The starting design is an antibody Fv directed at an inhibitor I9 domain-containing protein from Caulochytrium protostelioides.

Target sequence: MSGKYIITLKDSVTDAQIEAAAKQITEQGGTITERYTSALKGFAVEMPDNGLHSLQAHEHVEDIEPEGEVSAFAKSALNK

Starting design: VH: EVQLVESGGGLVQPGGSLRLSCAASGFTVSKRGIHWVRQAPGKGLEWVASIFKKLGKIYYADSVKGRFTISADTSKNTAYLQMNSLRAEDTAVYYCARISLSYRGHYWGQGTLVTVSS VL: DIQMTQSPSSLSASVGDRVTITCRASQSIESNLAWYQQKPGKAPKLLIYSASSLQSGVPSRFSGSRSGTDFTLTISSLQPEDFATYYCQQLFNLPLTFGQGTKVEIK

Predicted structure:
């Protein structure tokens, strides 16, 4: 079973580096459920642990944090 | 240096309200998950709520849904926990924390005590 | 939700003893487990992340291990400053859940 995580990339990454990170996530068995490409750069993912370990040391990854399910109501309330 | 400082705890009657603050320094609060974790006197740690402000994600423990609201103000670099309809079982020290799976570590504030009593 | 079952709830040991504390997860969490030390009146302090990785500044007498859904914190030679309560925490999914805690008392 895959865990759910928020992967935050460094603010300095380019679009090409964002795409390269996305490819690495999927190559390691992850599923990208959301992309963030503007104020914050990163991904929401479902990811097996073995892929997660390599991402923890990745030069463009700033942080990895645990996540859960977000309801449609909660997303609407956060628009501010 | 990363710091989290809680404030706003105090004594309140059942049914009352209180707003806790978590002032952050050394990082941008809106770009990280900020978590509230509480500890009743003599008891263990219980997760309460989380906010990932820039990602538009908020999560609550079932025990506080509908009564507590977590928020963040980017301009003040501060997260908040608005606690309404307080009950005796909400009595606890409330910590705010930044929690990570990476080797960069965890950061916890010092805690702020909330006492709900007649 | 993922339940973390921690044991024992308390123990007494002498300085120099080997101490073992366990947590069991109600489902697979892979290696997404942290161990904390908490002293009275203080916030929890991270000891171990990723089940077995020692946090910077933590003495090498602390170690963590995983066997399936069973996780162990070991203090190889208990010191007077290790008197505290210890918690495990799963970091696999929200809601983040903690073990019930283990109070370690020095004889």
């Amino acid at each position: 079973m895959s865990g759910k995580y928020i992967i935050t990339l460094k603010d300095s990454v380019t679009d090409a580096q964002i795409e390269a990170a996305a490819k690495q996530i999927t190559e390691q068995g992850g599923t990208i459920t959301e992309r963030y490409t503007s104020a914050l750069k990163g991904f929401a993912v479902e990811m097996p642990d073995n892929g997660l370990h390599s991402l923890q040391a990745h030069e463009h990854v700033e942080d990895i944090e645990p996540e859960g399910e977000v309801s449609a109501f909660a997303k609407s309330a956060l628009n501010k | 240096e990363v710091q989290l400082v809680e404030s706003g705890g105090g004594l309140v009657q059942p049914g009352g309200s209180l707003r806790l603050s978590c002032a952050a320094s050394g990082f941008t609060v809106s770009k990280r998950g900020i978590h509230w974790v509480r500890q009743a006197p003599g008891k263990g740690l219980e997760w309460v709520a989380s906010i990932f402000k820039k990602l538009g994600k908020i999560y609550y423990a079932d025990s506080v849904k509908g009564r507590f609201t977590i928020s963040a103000d980017t301009s003040k670099n501060t997260a908040y926990l608005q606690m309404n309809s307080l009950r005796a079982e909400d009595t606890a020290v409330y910590y705010c924390a930044r929690i990570s799976l990476s080797y960069r570590g965890h950061y916890w504030g010092q805690g702020t005590l909330v006492t709900v009593s007649s | 939700d993922i339940q973390m079952t921690q044991s024992p709830s308390s123990l007494s040991a002498s300085v120099g003893d080997r101490v073992t504390i366990t947590c069991r997860a109600s489902q697979s969490i892979e290696s997404n487990l942290a161990w904390y030390q908490q002293k009275p009146g203080k916030a929890p302090k991270l000891l171990i992340y990723s089940a077995s990785s020692l946090q910077s500044g933590v003495p090498s007498r602390f170690s963590g291990s995983r066997s399936g859904t069973d996780f162990t914190l070991t203090i190889s030679s208990l010191q007077p400053e290790d008197f505290a309560t210890y918690y495990c925490q799963q970091l696999f999914n929200l809601p983040l859940t903690f073990g019930q805690g283990t109070k370690v008392e020095i004889k």

Numbering is sequential along each chain; binder residues are labelled VH or VL, and unlabelled residues belong to the target. All structures and outcomes come from computation, not from experiment.

The Fv sits across the target's strands and neighbouring loops. In CDR-H3, VH Leu101 pairs its backbone with Ile64, while VH Arg32 and VH Arg98 form salt bridges to the acidic Glu62–Asp63 stretch. CDR-H2 covers Ile6, Tyr36 and Leu40, and VL lies over the target's N-terminus, Asp49 and Pro66–Gly68.

## Candidate 1

VH Leu55→Ala is paired with VL Leu91→Arg. The former leucine packs against Ile6, Tyr36 and Leu40; the latter grazes Tyr5 and Pro66. Computed binding goes down, and the starting design is kept. VH Ala55 reaches only Tyr36, VL Arg91 finds no charged partner, and VL Asn32 loses its hydrogen bond to Tyr5. Reduced hydrophobic packing may contribute, though neither change is tested alone.

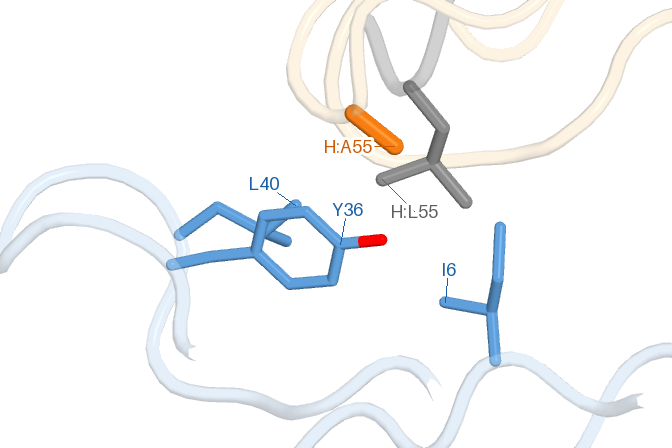
VH Leu55→Ala beside Ile6, Tyr36 and Leu40, with the old side chain gray, the new one orange and target residues blue. Each close-up shows one of several predicted models, with close polar atoms joined by dashes; the text counts only contacts that most of the models share.

## Candidate 2

VL Glu30→Leu replaces a CDR-L1 carboxylate that lies against the like-charged Asp49. The predicted gain is large, making this the best design so far. The leucine rests on Met1, Ser2 and Asp49, probably exchanging repulsion for nonpolar packing. Elsewhere, VH Ser102 gains a hydrogen bond to the Glu62 backbone, while VH Lys57 loses its salt bridge to Glu34.

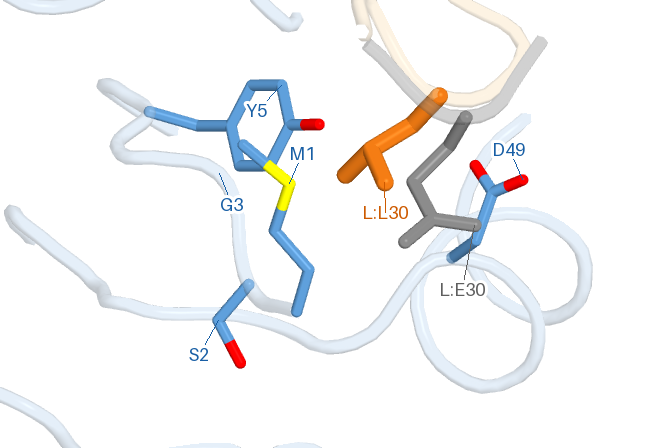
VL Glu30→Leu with Met1, Ser2 and Asp49.

## Candidate 3

The changes are VH Lys54→Thr and VH Arg104→Lys. The original lysine now only brushes Ala39 and Leu40; the arginine contacts Glu62 and hydrogen-bonds to the Val61 backbone, close to the positive Lys10. The pair is predicted to boost binding and is carried forward. VH Thr54 packs against Ala39, and VH Lys104 keeps the arginine's favourable contacts while avoiding Lys10 in this model. Closer packing or eased repulsion could be responsible.

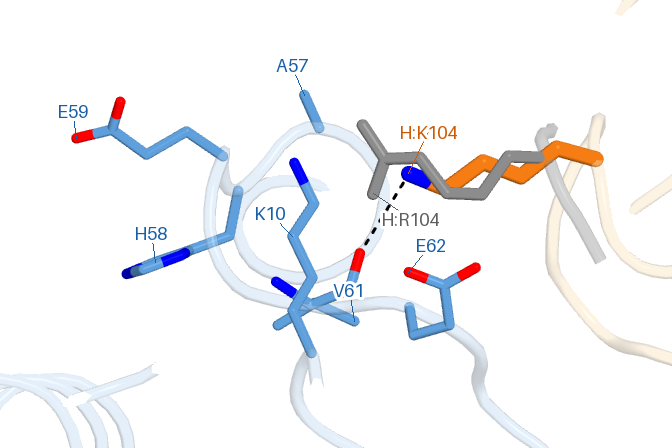
VH Arg104→Lys near Lys10, Val61 and Glu62.

## Candidate 4

VH Tyr59→Pro removes a CDR-H2 ring that lies along Gly68, Glu69 and Val70 and hydrogen-bonds to the Gly68 backbone. The result is a predicted loss, so the tyrosine stays. Proline makes no lasting target contact, and VH Leu101 and VL Leu96 both release Pro66. It probably lacks the necessary reach and may also distort the local backbone.

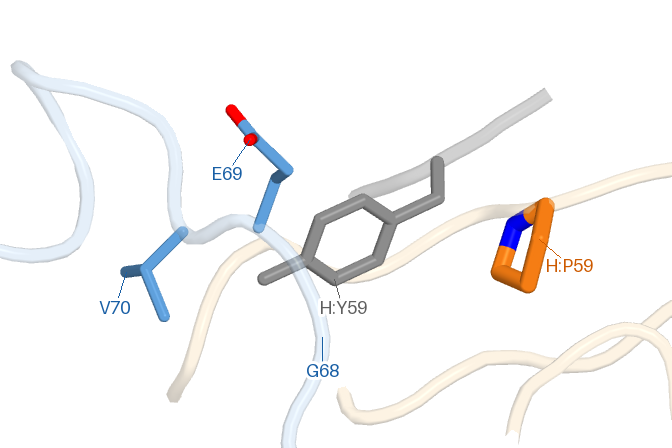
VH Tyr59→Pro opposite Gly68, Glu69 and Val70.

## Candidate 5

VH Lys104→Asn accompanies VL Leu30→Gly. The lysine engages Val61 and Glu62, and the leucine covers Met1, Ser2 and Asp49. This candidate is inferior by the score and is dropped. The asparagine loses steady contact and the glycine scarcely meets Asp49, so either shortened residue could explain the decline.

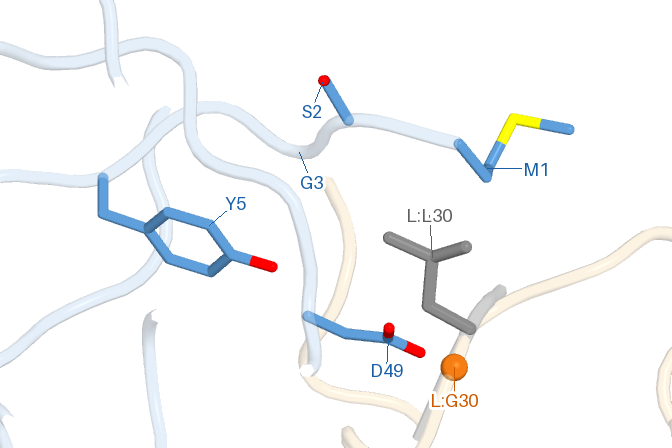
VL Leu30→Gly near Met1, Ser2 and Asp49.

## Candidate 6

VH Gly33→Phe is combined with VH Phe52→Asn. The glycine backbone hydrogen-bonds to Glu65, while the existing phenylalanine packs against Ile6, Leu40 and Glu65. Together they are predicted to diminish binding, and the pair is discarded. VH Phe33 leans on Glu65 without the hydrogen bond, and VH Asn52 has no stable partner. A small polar group probably suits the Ile6–Leu40 surface poorly.

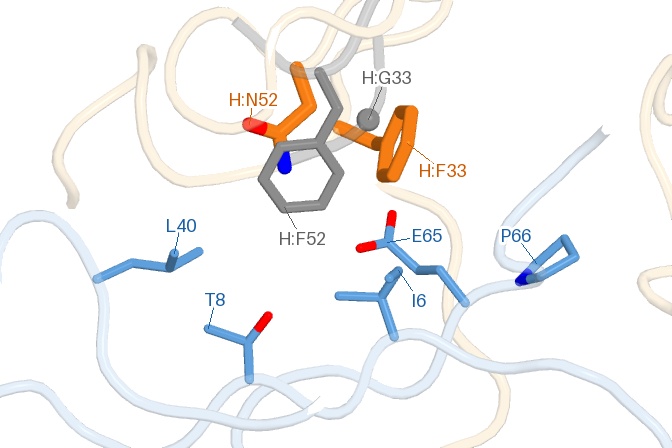
VH Phe52→Asn and VH Gly33→Phe with Ile6, Leu40 and Glu65.

## Candidate 7

VH Gly33→Phe returns, this time with VL Leu94→Ile. The glycine bonds to Glu65 through its backbone, and the leucine touches Gly68. Computed binding goes up, and this becomes the best design so far. VH Phe33 both keeps the hydrogen bond and packs against Glu65, while VL Ile94 stays on Gly68. The added ring is a plausible but unisolated cause, and the contrast with candidate 6 suggests that losing VH Phe52 was the problem there.

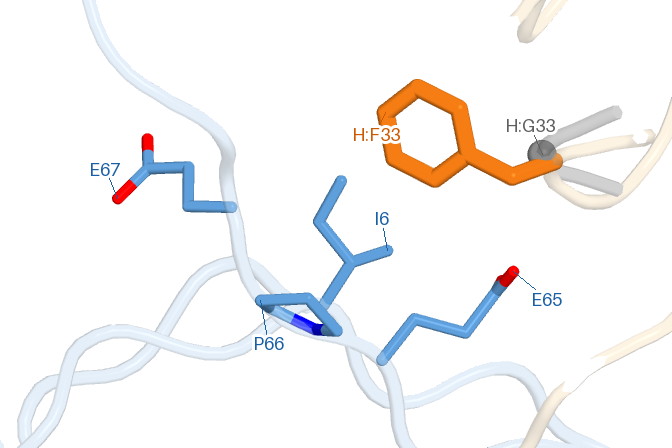
VH Gly33→Phe beside Ile6 and Glu65.

## Candidate 8

VH Leu101→Ile alters the residue that packs against Tyr5 and Ile64 and pairs with the Ile64 backbone. Computed binding is essentially unchanged, and leucine is retained. Isoleucine preserves these contacts and adds Leu52, suggesting that either aliphatic shape fits.

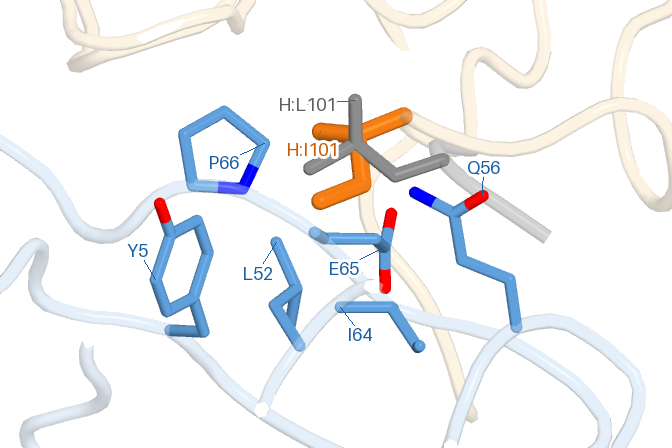
VH Leu101→Ile among Tyr5, Leu52 and Ile64.

## Candidate 9

In VH Lys57→Asn with VH Ser102→Val, the outgoing lysine touches Ile6 and hydrogen-bonds to the Glu67 backbone, and the serine bonds to the Glu62 backbone. The score shows no clear difference, so neither is adopted. The asparagine only skims Ile6, whereas the valine packs against Asp63 and Ile64, perhaps offsetting the lost hydrogen bonds.

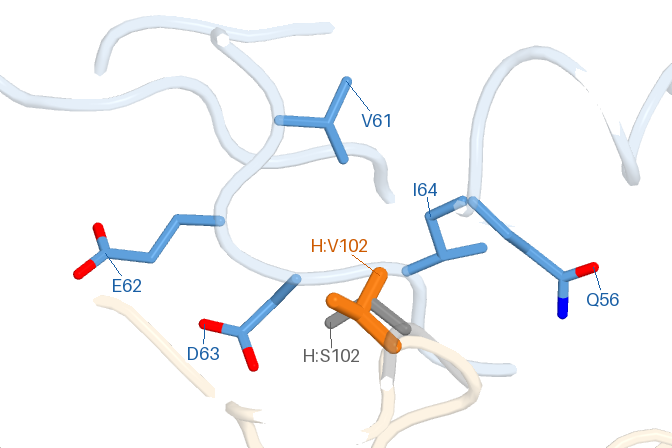
VH Ser102→Val along Glu62, Asp63 and Ile64.

## Candidate 10

VH Thr54→Pro comes with VH Leu101→Trp. The threonine now lightly touches Ala39 and Leu40, and the leucine sits against Tyr5 and Ile64. A large predicted loss follows, and both are rejected. Tryptophan keeps the backbone pairing but trades Tyr5 for Gln56, the proline meets Leu40, and VH Phe33 loses its bond to Glu65. The indole may be too bulky, although proline could also disturb CDR-H2.

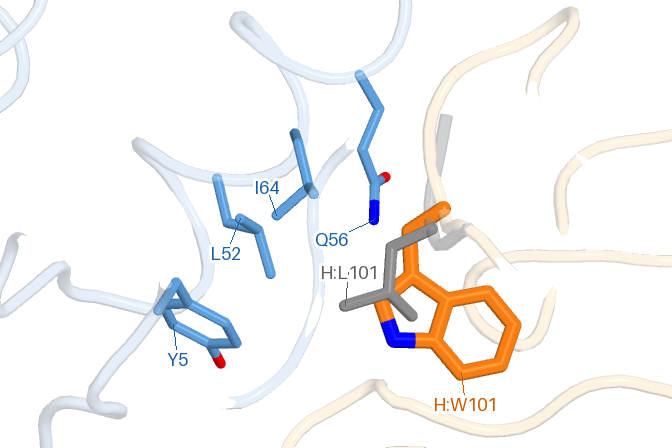
VH Leu101→Trp with Tyr5, Gln56 and Ile64.

## Candidate 11

VL Ser50→Lys and VL Leu91→Ile replace a serine hydrogen-bonded to Gln56 and a leucine at the edge of Pro66. Predicted binding holds level, and the best design so far stands. The lysine forms a salt bridge to Asp49 and packs against Leu52 and Gln56, while the isoleucine settles on Pro66. These added contacts leave the neutral result unexplained.

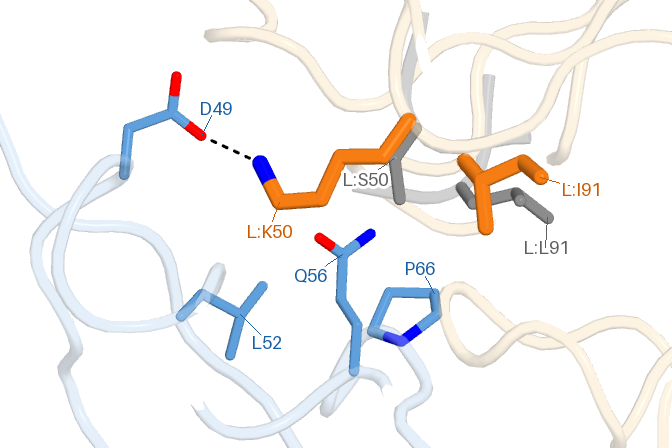
VL Ser50→Lys and VL Leu91→Ile with Asp49, Leu52, Gln56 and Pro66.

## Candidate 12

VH Arg32→Lys and VH Phe33→Arg alter adjacent CDR-H1 residues. The original arginine forms salt bridges to Glu62 and Asp63, and the phenylalanine packs against and bonds to Glu65. Computed binding goes down, so both are set aside. VH Lys32 keeps the salt bridges but loses packing on Asp63. VH Arg33 exchanges the backbone bond to Glu65 for a salt bridge and bonds to the Pro66 and Glu67 backbones. Possibly the cost of stripping water from this new charge outweighs its contacts.

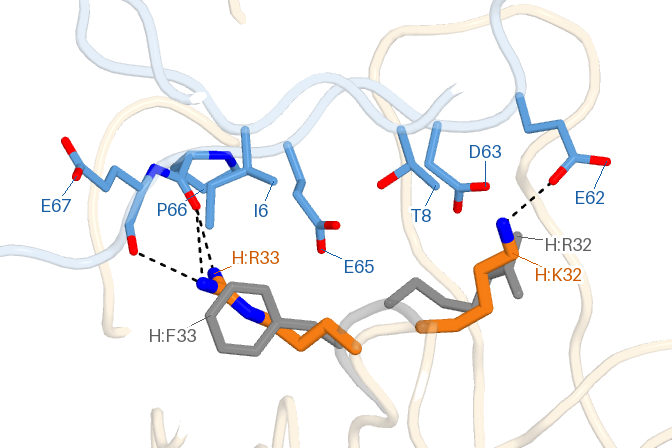
VH Phe33→Arg and VH Arg32→Lys facing Glu62, Asp63 and Glu65–Glu67.

## Candidate 13

VH Ser100→Asn is tried with VL Ser31→Phe. These serines hydrogen-bond to the Ile64 backbone and to Asp49, respectively. Neither a gain nor a loss is predicted, and both serines remain. The asparagine keeps the Ile64 bond, adds one to the Glu62 backbone and touches Asp63; the phenylalanine merely packs against Asp49. With VH Arg32 and VH Ser102 releasing Glu62, the effects may cancel.

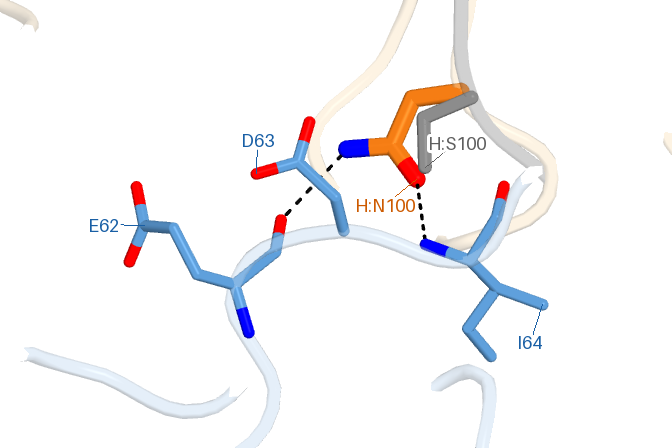
VH Ser100→Asn along Glu62, Asp63 and Ile64.

## Candidate 14

VL Ser31→Gly removes a serine whose side chain and backbone both hydrogen-bond to Asp49. Computed binding stays about the same, and the change is not kept. Glycine hardly reaches Asp49, so these bonds may contribute little, or a new salt bridge from VH Lys104 to Glu62 may compensate.

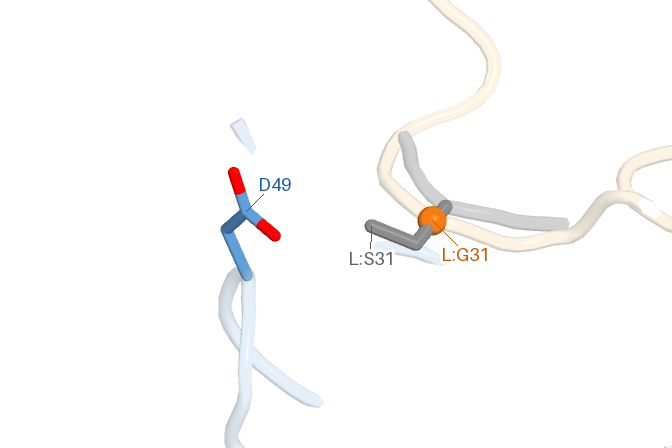
VL Ser31→Gly next to Asp49.

## Candidate 15

VH Tyr103→Asn and VL Leu30→Ile replace a tyrosine resting on Ala57 and the leucine over Met1, Ser2 and Asp49. The candidate is comparable by the score and is not taken forward. The asparagine retains Ala57 and pairs its backbone with Gln56. The isoleucine still covers Met1 and Asp49, consistent with a preference for an aliphatic group here.

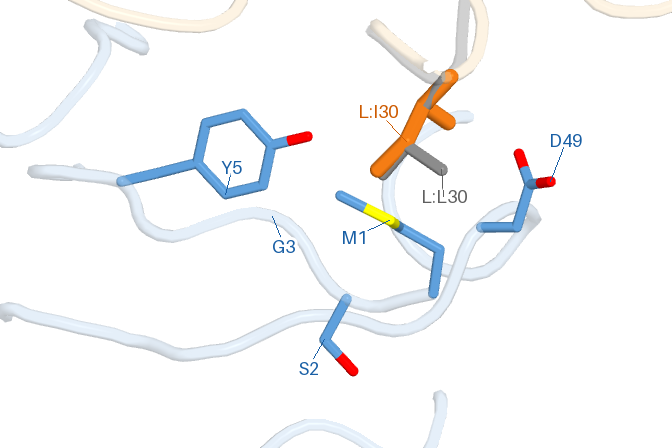
VL Leu30→Ile near Met1, Ser2 and Asp49.

## Candidate 16

VH Ser102→Gly is joined by VL Leu96→Glu. The serine bonds to the Glu62 backbone, and the leucine has only glancing contact with Pro66. Predicted binding is little altered, leaving the best design so far in place. Glycine just brushes Gln56, while glutamate packs against Pro66. As in candidate 9, the serine's bond appears dispensable.

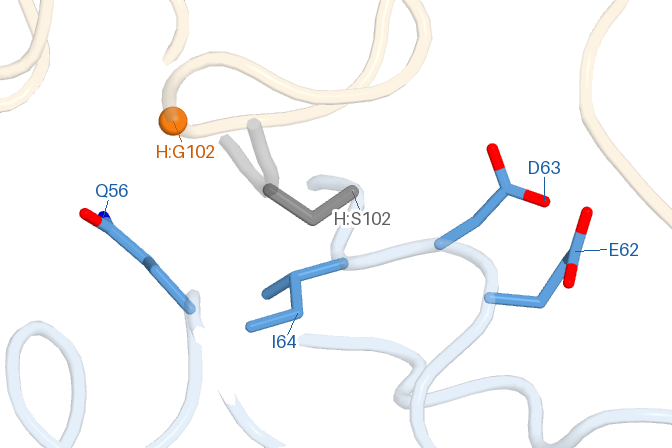
VH Ser102→Gly near Gln56 and Glu62–Ile64.

## Candidate 17

VH Leu55→Tyr is paired with VL Phe92→Tyr. The leucine covers Ile6, Tyr36 and Leu40, and the phenylalanine grazes Gly3 and Pro66. No appreciable shift in binding is predicted, and neither is retained. VH Tyr55 keeps that packing, adds Thr8 and hydrogen-bonds to the Leu40 and Gly42 backbones; VL Tyr92 packs against Gly3 and bonds to the Ser2 backbone. These additions may be offset as VH Arg32 shifts from Glu62 toward Glu65 and VH Arg98 loses its bridge to Asp63.

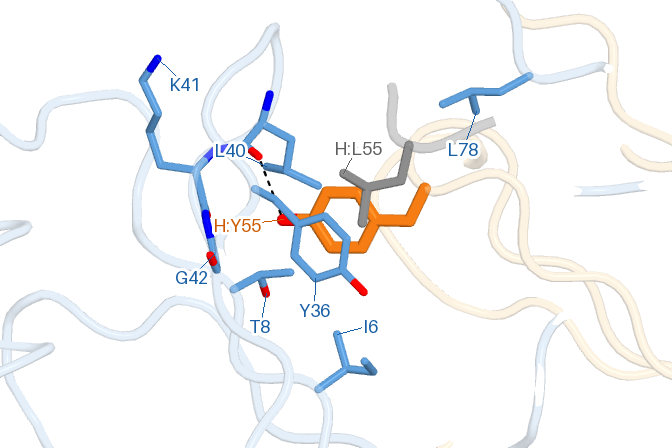
VH Leu55→Tyr among Ile6, Thr8, Tyr36, Leu40 and Gly42.

## Final design and target preferences

Candidate 7 is the best overall, carrying VH Gly33→Phe, VH Lys54→Thr, VH Arg104→Lys, VL Glu30→Leu and VL Leu94→Ile. Its interface is modelled with confidence, and its predicted gain over the start is large.

Final design: VH: EVQLVESGGGLVQPGGSLRLSCAASGFTVSKRFIHWVRQAPGKGLEWVASIFKTLGKIYYADSVKGRFTISADTSKNTAYLQMNSLRAEDTAVYYCARISLSYKGHYWGQGTLVTVSS VL: DIQMTQSPSSLSASVGDRVTITCRASQSILSNLAWYQQKPGKAPKLLIYSASSLQSGVPSRFSGSRSGTDFTLTISSLQPEDFATYYCQQLFNIPLTFGQGTKVEIK

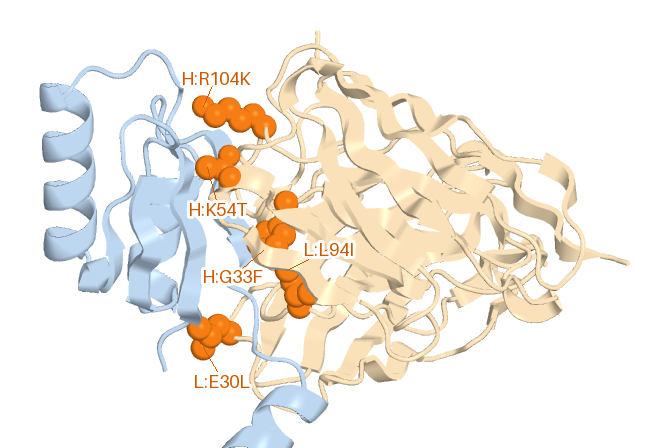
The final complex, with the target pale blue, the binder pale orange and side chains that differ from the start as orange spheres.

The predictions most clearly favour an aliphatic residue at VL 30, beside Met1 and Asp49. They also favour leucine or isoleucine at VH 101, against Tyr5 and Ile64, and tyrosine at VH 59, over Gly68. Paired changes suggest large hydrophobic or aromatic side chains at VH 52 and VH 55 for the Ile6–Leu40 surface, phenylalanine at VH 33 against Glu65, and a long basic residue at VH 104. VH Arg32 and VH Arg98 complement the acidic Glu62–Asp63 stretch, although their individual contributions are untested. VH 102 and VL 31 appear tolerant.

The predictions argue against an acid at VL 30 and proline at VH 59 and, less directly, against tryptophan at VH 101 or small residues on the hydrophobic surface. Extra salt bridges and hydrogen bonds do not reliably raise computed binding; relieving like-charge contact while preserving close nonpolar packing is better supported.